Designing a minibinder against TsaE

How does a small protein grip a surface where greasy side chains lie among carboxylates? It must cover the hydrophobic patches while leaving the acids either paired or wet. That is the problem posed by this site on TsaE, a tRNA threonylcarbamoyladenosine biosynthesis protein from Cardinium.

Target: MILTSIEETLADTIHQLLHKAGSHRIFLLEGPIGAGKTTLIKGLCNALGVMDVVHSPTFALINEYKTIDNGCMYHFDCYRMHGISDAIALDFESYFSSGYYCFIEWPSKIEPILPEHHFLIRLEIATPNSRNLICSSY

Starting binder: QSRYGQYSKRNPAFRRFYDAVKAGKSIEEFLKADGMSLEELLEKVRKDKHFRELYEYAALKDAERQ

A model of the two together, with the target as the first chain:
């Protein structure tokens, strides 16, 4: 599925993404720096009832956010990782198997341990003010 | 098929080694239990950066136990 997103249609884009994602909890986000991965994750988290401020976990590697239903969501930024050793040491697989939403930026850094079942969003810059979102359910 | 999530299925030796390392087994314990020779392990390390990263982590953990 391909969606074109601009700022004024972001809420509709989020709704369509969640509908297509269905029961998936593992979201992989690919795209270049500045494509809007963290902004999109903020929109998804807001629609799913996040209670915390969503921001890039670049230095922390993992942020945990509380939700209004007493659950949580996990946000990973693998950009600064030096390979899978950080993911092993922090036991990323336990987060992926938790049943909570996992939003993973730069997923190629941890390719060997990514789950088979996931929702993949690839962000491509179409114009300065718009993105193509190429979405696939696996 | 996705390009993600298929690595362990395509590389079952990586998955077995990964699980052993997570369980706290040494490289020697893994080789004994799995039946892989050290030579075979080192060949995988030479060919595959993900296997090499896992091996380096395991070797570090082994050194810490001494």
């Amino acid at each position: 599925m391909i969606l074109t997103s601009i700022e004024e249609t972001l809420a509709d884009t989020i709704h369509q993404l969640l509908h297509k994602a269905g029961s998936h909890r593992i979201f992989l986000l690919e795209g270049p720096i500045g494509a809007g991965k963290t902004t999109l994750i903020k929109g998804l988290c807001n629609a799913l009832g996040v209670m915390d401020v969503v921001h890039s976990p670049t230095f922390a590697l993992i942020n945990e956010y509380k939700t209004i239903d007493n659950g949580c969501m996990y946000h990973f930024d693998c950009y600064r990782m030096h390979g899978i050793s950080d993911a092993i040491a922090l036991d990323f697989e336990s987060y992926f198997s938790s049943g909570y939403y996992c939003f993973i930026e730069w997923p190629s850094k941890i390719e060997p341990i990514l789950p088979e079942h996931h929702f993949l969003i690839r962000l491509e810059i179409a114009t300065p003010n718009s993105r193509n979102l190429i979405c696939s359910s696996y | 098929q996705s390009r993600y999530g298929q690595y362990s299925k395509r590389n079952p030796a990586f998955r077995r080694f990964y699980d052993a390392v997570k369980a706290g087994k040494s490289i020697e314990e893994f080789l004994k239990a799995d039946g892989m020779s050290l030579e075979e392990l080192l060949e995988k390390v030479r060919k595959d950066k993900h296997f090499r990263e896992l091996y380096e982590y395991a070797a570090l953990k082994d050194a810490e136990r001494q």

Nothing here is measured: the structures are computed, and each change in binding is a model's estimate.

The 66-residue binder meets the target with its N-terminal loop and helices 1 and 4. The target offers nonpolar I84, I88 and P112, along with acids such as E30, E93 and E111. Each mutant is made from, and compared with, the best design so far, called the template.

1. Problem: What does L54E do in helix 4? Solution: Predicted affinity is far lower. Binder L54 only grazes target I88, yet the mutant has no reliable placement. A carboxylate is probably costly beside this nonpolar patch, though it could also disturb the binder's fold.

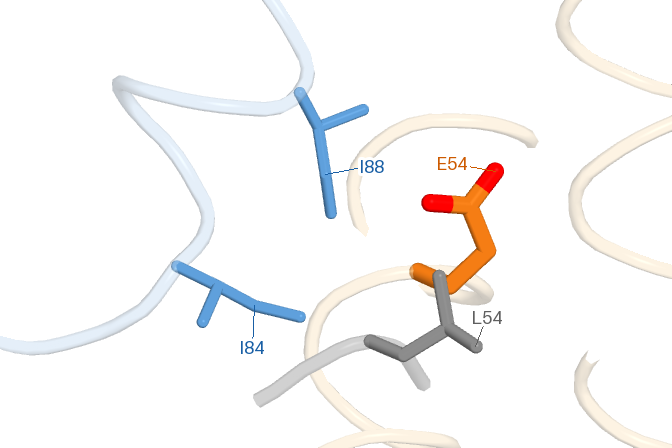
L54E near target I84 and I88, with the old side chain gray, the new one orange and target residues blue. In every panel, a dashed line is a polar contact in that particular model; some don't hold up in repeat predictions, and the text doesn't count them.

2. Problem: How does H50M+Y57L, also in helix 4, fare? Solution: It comes out far behind in the prediction. In the template, H50 rests on target P112, and Y57 covers target S85, I88 and A89. With both rings gone the model cannot settle on a complex, and neither replacement can be singled out.

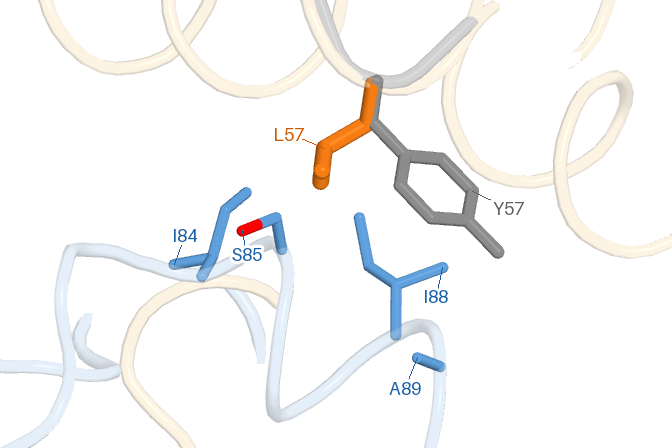
Y57L laid onto the earlier pose, near target S85, I88 and A89.

3. Problem: What follows from Y7I+E53R? Solution: The pair is predicted to diminish binding. Binder Y7, in the loop, lies against target P112, while binder E53 hydrogen-bonds to the backbone of target I84. Either contact might suffer, but the mutant's placement is too uncertain to tell.

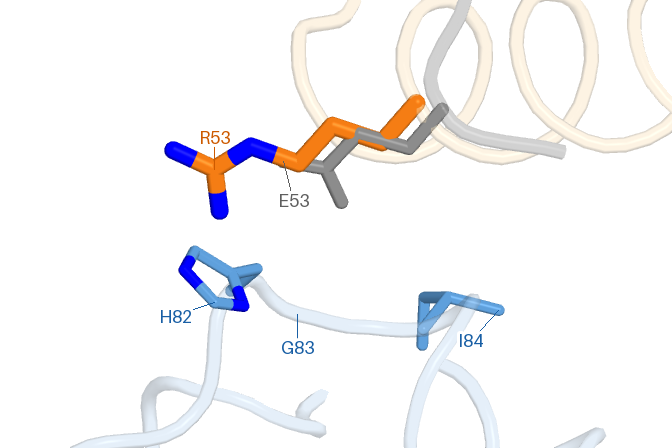
E53R beside target H82, G83 and I84.

4. Problem: Does removing a hydroxyl with Y4F matter? Solution: Predicted affinity is about the same, and the template stays. The hydrogen bond to target E30 goes, but the ring still nestles among target L28, E30, P107, S108, L114 and L120. Packing appears to be this loop residue's main contribution.

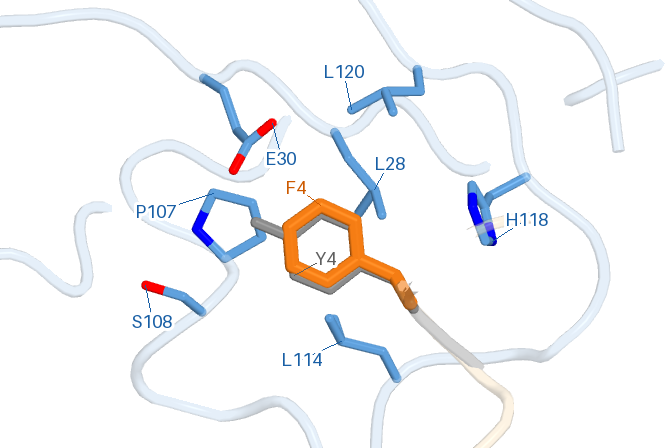
Y4F among target L28, E30, P107, L114 and L120.

5. Problem: What does H50F do in helix 4? Solution: It is predicted to boost binding and joins the template. Histidine touches only target P112, whereas phenylalanine also reaches target I84 and E111. The larger, less polar ring probably suits this patch better. Binder R3 also ceases to sit near the like charge of target R122.

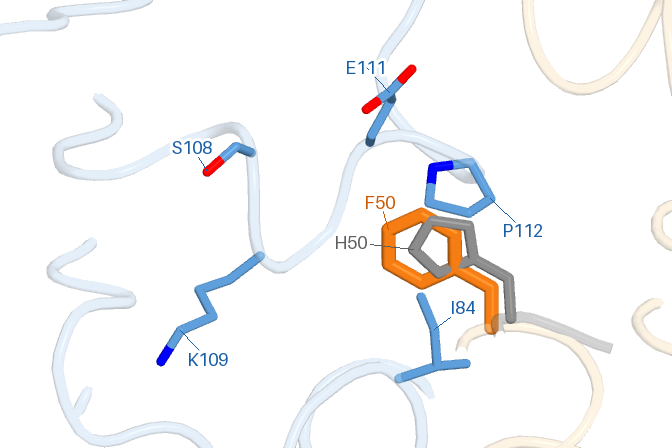
H50F beside target I84, E111 and P112.

6. Problem: What about K9R+Y57Q? Solution: The predicted effect is strongly negative. The template's K9 forms a salt bridge with target E116, and its Y57 leans on target S85 and I88. Although arginine keeps the charge, no dependable complex emerges, so the cause remains open.

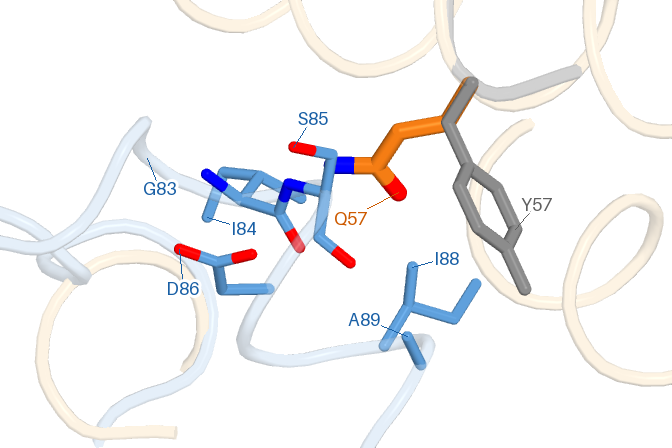
Y57Q laid onto the earlier pose, near target S85 and I88.

7. Problem: How does helix 4 respond to L54P? Solution: This replacement is expected to reduce affinity sharply. The leucine's faint contact with target I88 hardly explains why the mutant cannot be placed with confidence. Proline lacks a backbone NH and probably distorts the helix; like glutamate, it also removes leucine's nonpolar bulk.

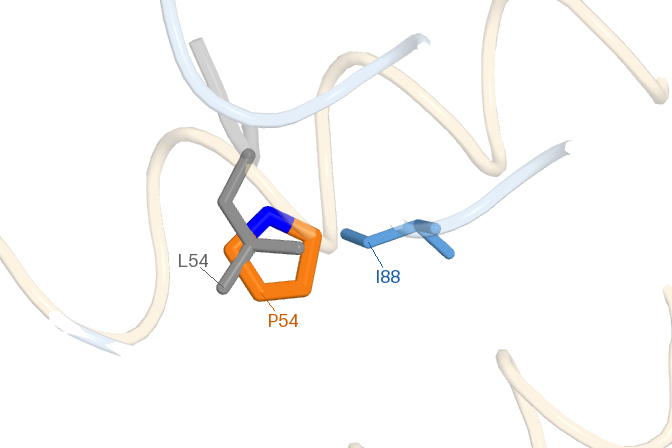
L54P beside target I88.

8. Problem: What comes of F14Y+L60K, in helices 1 and 4? Solution: The mutant comes out ahead in the prediction and becomes the template. Binder residue 14 keeps target P112 but leaves target I84, and residue 60 has no lasting contact in either form. Elsewhere, binder R10 pairs with target E111 and binder L54 settles on target I84, while binder E53 loses its backbone hydrogen bond. The gain may lie in this rearrangement, and neither replacement can claim it alone.

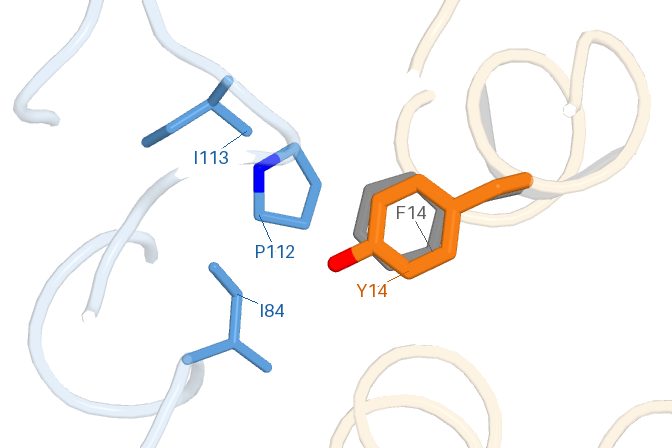
F14Y beside target I84, P112 and I113.

9. Problem: Where does Y14N+Y57V lead? Solution: Predicted affinity is lower. Binder N14 loses the ring's contact with target P112, and V57 keeps target S85 but not I88. The binder's S8 hydrogen bond and R10 salt bridge also vanish, and new contacts elsewhere apparently do not compensate.

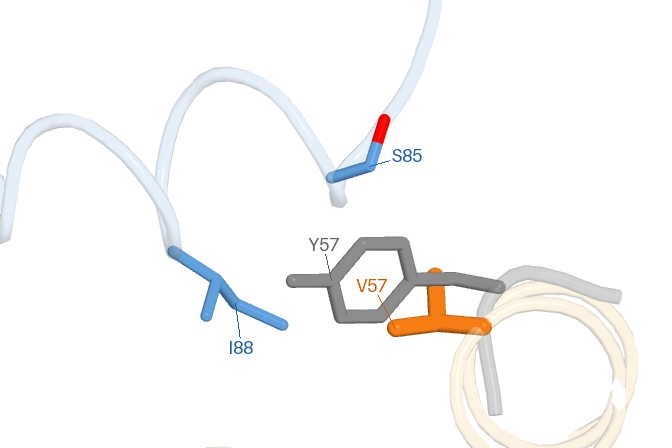
Y57V beside target S85 and I88.

10. Problem: What is the effect of S8A+K49E? Solution: It is predicted to diminish binding greatly. Alanine lacks the hydroxyl through which binder S8 bonds to the backbone of target P112. Binder residue 49 has no regular partner before or after, but reversing its charge may be unfavorable against an acidic site. Either or both could be responsible.

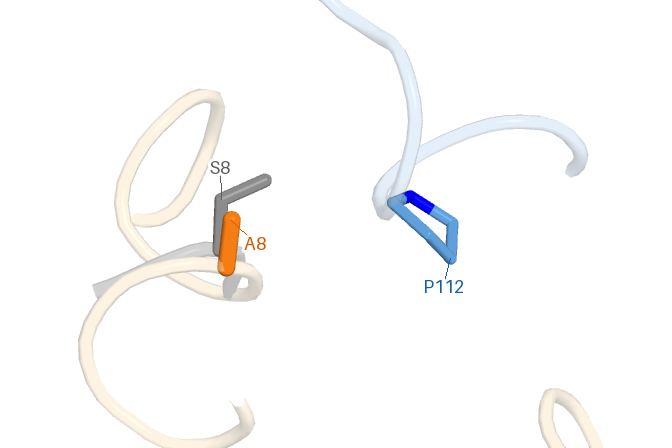
S8A beside target P112.

11. Problem: How does Y4F+Y14L compare? Solution: It comes out behind in the prediction. Binder L14 still touches target P112, but the binder shifts: F4 leaves its pocket and merely brushes target Y138, while Y7 moves onto target L28, E111 and L114. Since Y4F alone is neutral in the starting design, Y14L or the combination is the likelier cause.

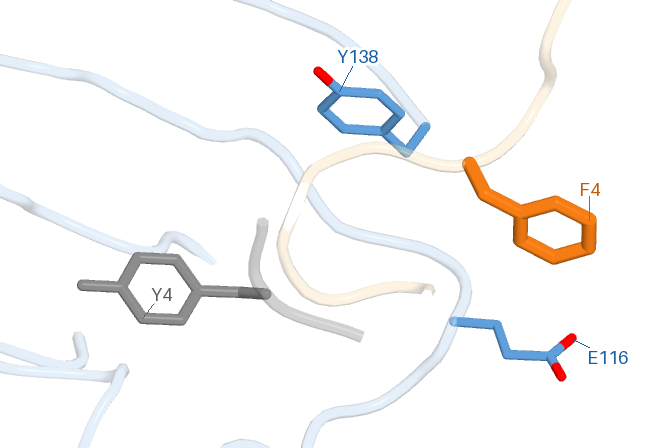
Y4F near target E116 and Y138, with the old binder laid onto the new pose.

12. Problem: What if Y14F+F50H restores two starting residues? Solution: The predicted effect is negative. Both still meet target P112, but residue 50 loses target E111, and binder Y18 and L54 come away from target I84. Thinner packing around the hydrophobic patch is a plausible reason.

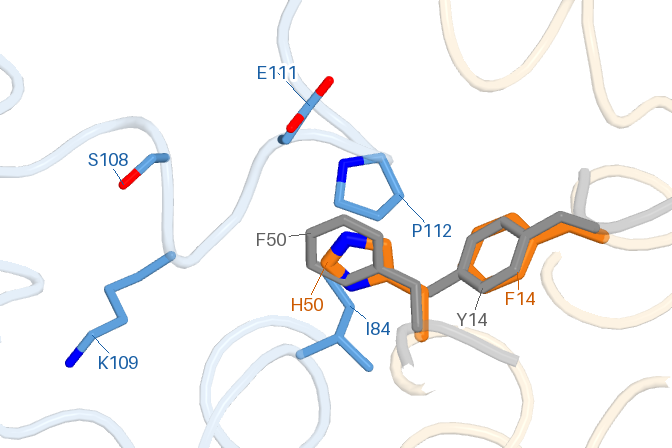
Y14F+F50H near target I84, E111 and P112.

13. Problem: What happens when F50I trades a ring for a branched chain? Solution: It is expected to reduce affinity. Isoleucine retains target P112, but target E111 loses its contacts with binder residues 4, 10 and 50. Hydrophobicity alone seems insufficient, and the ring's reach and flat face probably count.

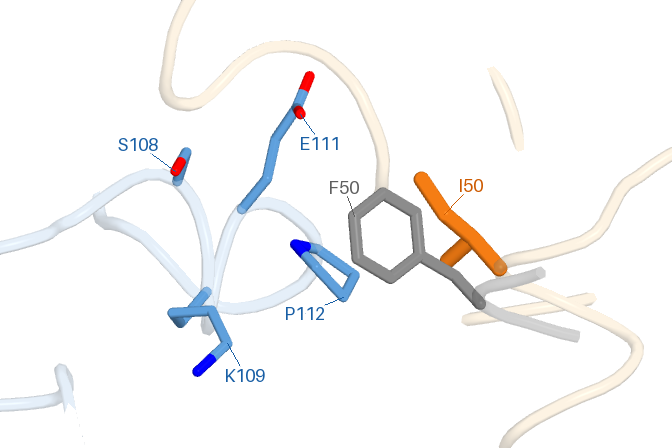
F50I beside target E111 and P112.

14. Problem: And F50H by itself? Solution: Predicted affinity is lower. Histidine holds target P112 but not E111, which also loses its salt bridge to binder R10. This mirrors mutant 5 and suggests that F50H could account for the decline in mutant 12.

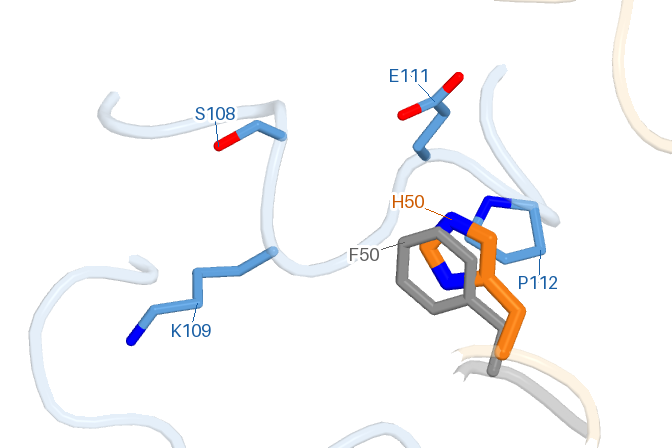
F50H beside target E111 and P112.

15. Problem: What does S8N do in the loop? Solution: The prediction is essentially level, so the template keeps serine. Asparagine also hydrogen-bonds to the backbone of target P112. Together with mutant 10, this suggests that the bond matters more than which side chain supplies it.

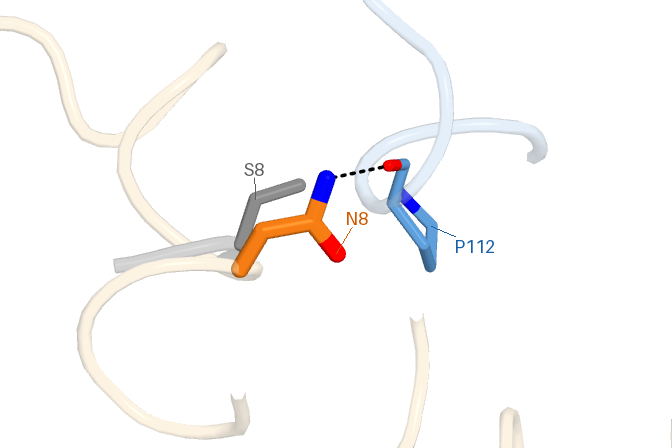
S8N beside target P112.

16. Problem: How does R3M+E53R turn out? Solution: The pair is predicted to diminish binding. Binder R3 gives up a salt bridge with target E30, and methionine only skims target E111. Binder R53 gains packing on target H82 and G83 and a bond to the H82 backbone, where glutamate had only glancing contact. Added contacts at one position need not improve the whole.

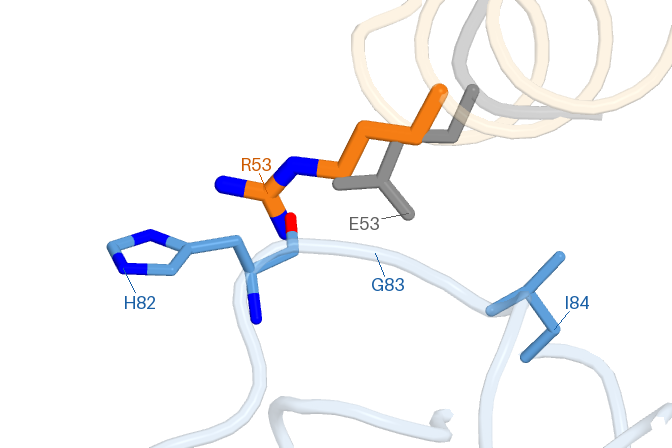
E53R beside target H82, G83 and I84.

17. Problem: What results from S2R+Y57A? Solution: It is expected to enhance affinity, and both replacements enter the template. Binder residue 2 trades contacts with target H118 and Y138 for a salt bridge with target E111, which binder R10 releases, while binder R3 takes up Y138. Binder A57 keeps target S85 but loses I88. The new charge pairing may drive the gain, but neither replacement is tested alone.

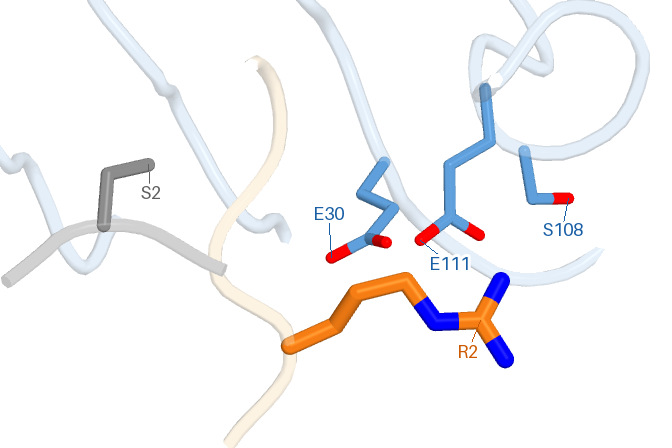
S2R near target E30, S108 and E111, with the old binder laid onto the new pose.

18. Problem: Does adding a hydroxyl with F50Y matter? Solution: The mutant comes out behind in the prediction. Tyrosine keeps the packing on target E111 and P112 and adds a hydrogen bond to E111, so the contacts do not explain the loss. Stripping water from the hydroxyl may cost more than the bond repays.

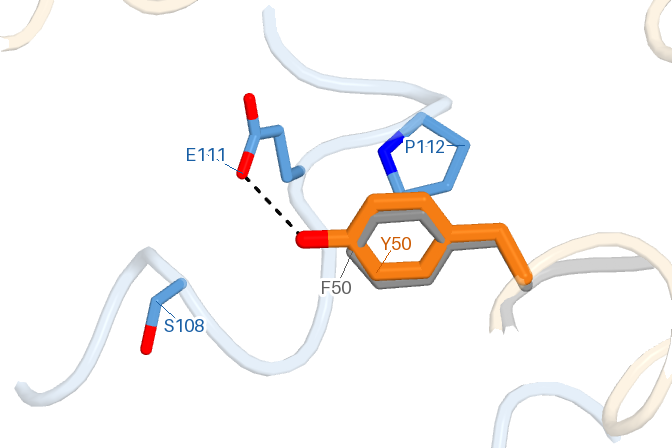
F50Y beside target S108, E111 and P112.

The best design is mutant 17, which carries S2R+F14Y+H50F+Y57A+L60K. Its predicted affinity is far higher than that of the start.

Final binder: QRRYGQYSKRNPAYRRFYDAVKAGKSIEEFLKADGMSLEELLEKVRKDKFFRELYEAAAKKDAERQ

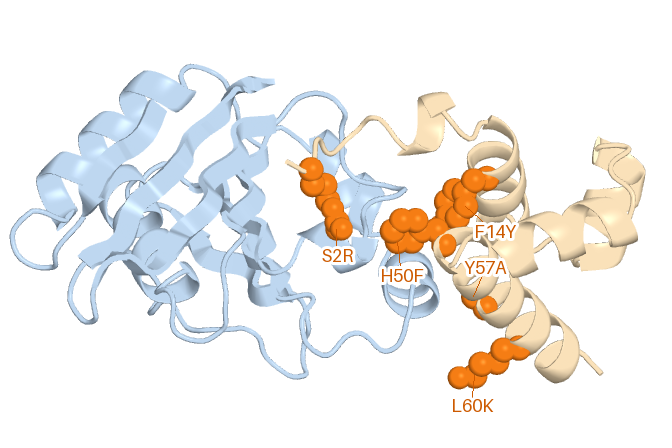
The final complex, with the target pale blue, the binder pale orange and side chains that differ from the start as orange spheres.

What, then, does this target want? The predictions favor aromatic rings on its nonpolar patches: binder Y4 in the pocket by target L28 and L114, binder Y7, Y14 and F50 around target P112, and binder Y18 across target I84, I88 and I113. The evidence is clearest at position 50, where phenylalanine outdoes histidine, isoleucine and tyrosine. They also favor leucine at binder position 54 and a small hydrogen-bond donor, serine or asparagine, at position 8.

Around this core, the modelled complex pairs binder R2, K9, R15 and K22 with target E111, E116, E93 and D91 respectively, though none of these bridges is tested in isolation. Binder position 57 can be as small as alanine, at least alongside R2. The predictions argue strongly against glutamate or proline at 54. More tentatively, because the evidence comes from paired replacements, they disfavor removing the ring at 14, the donor at 8 or positive charge from the binder.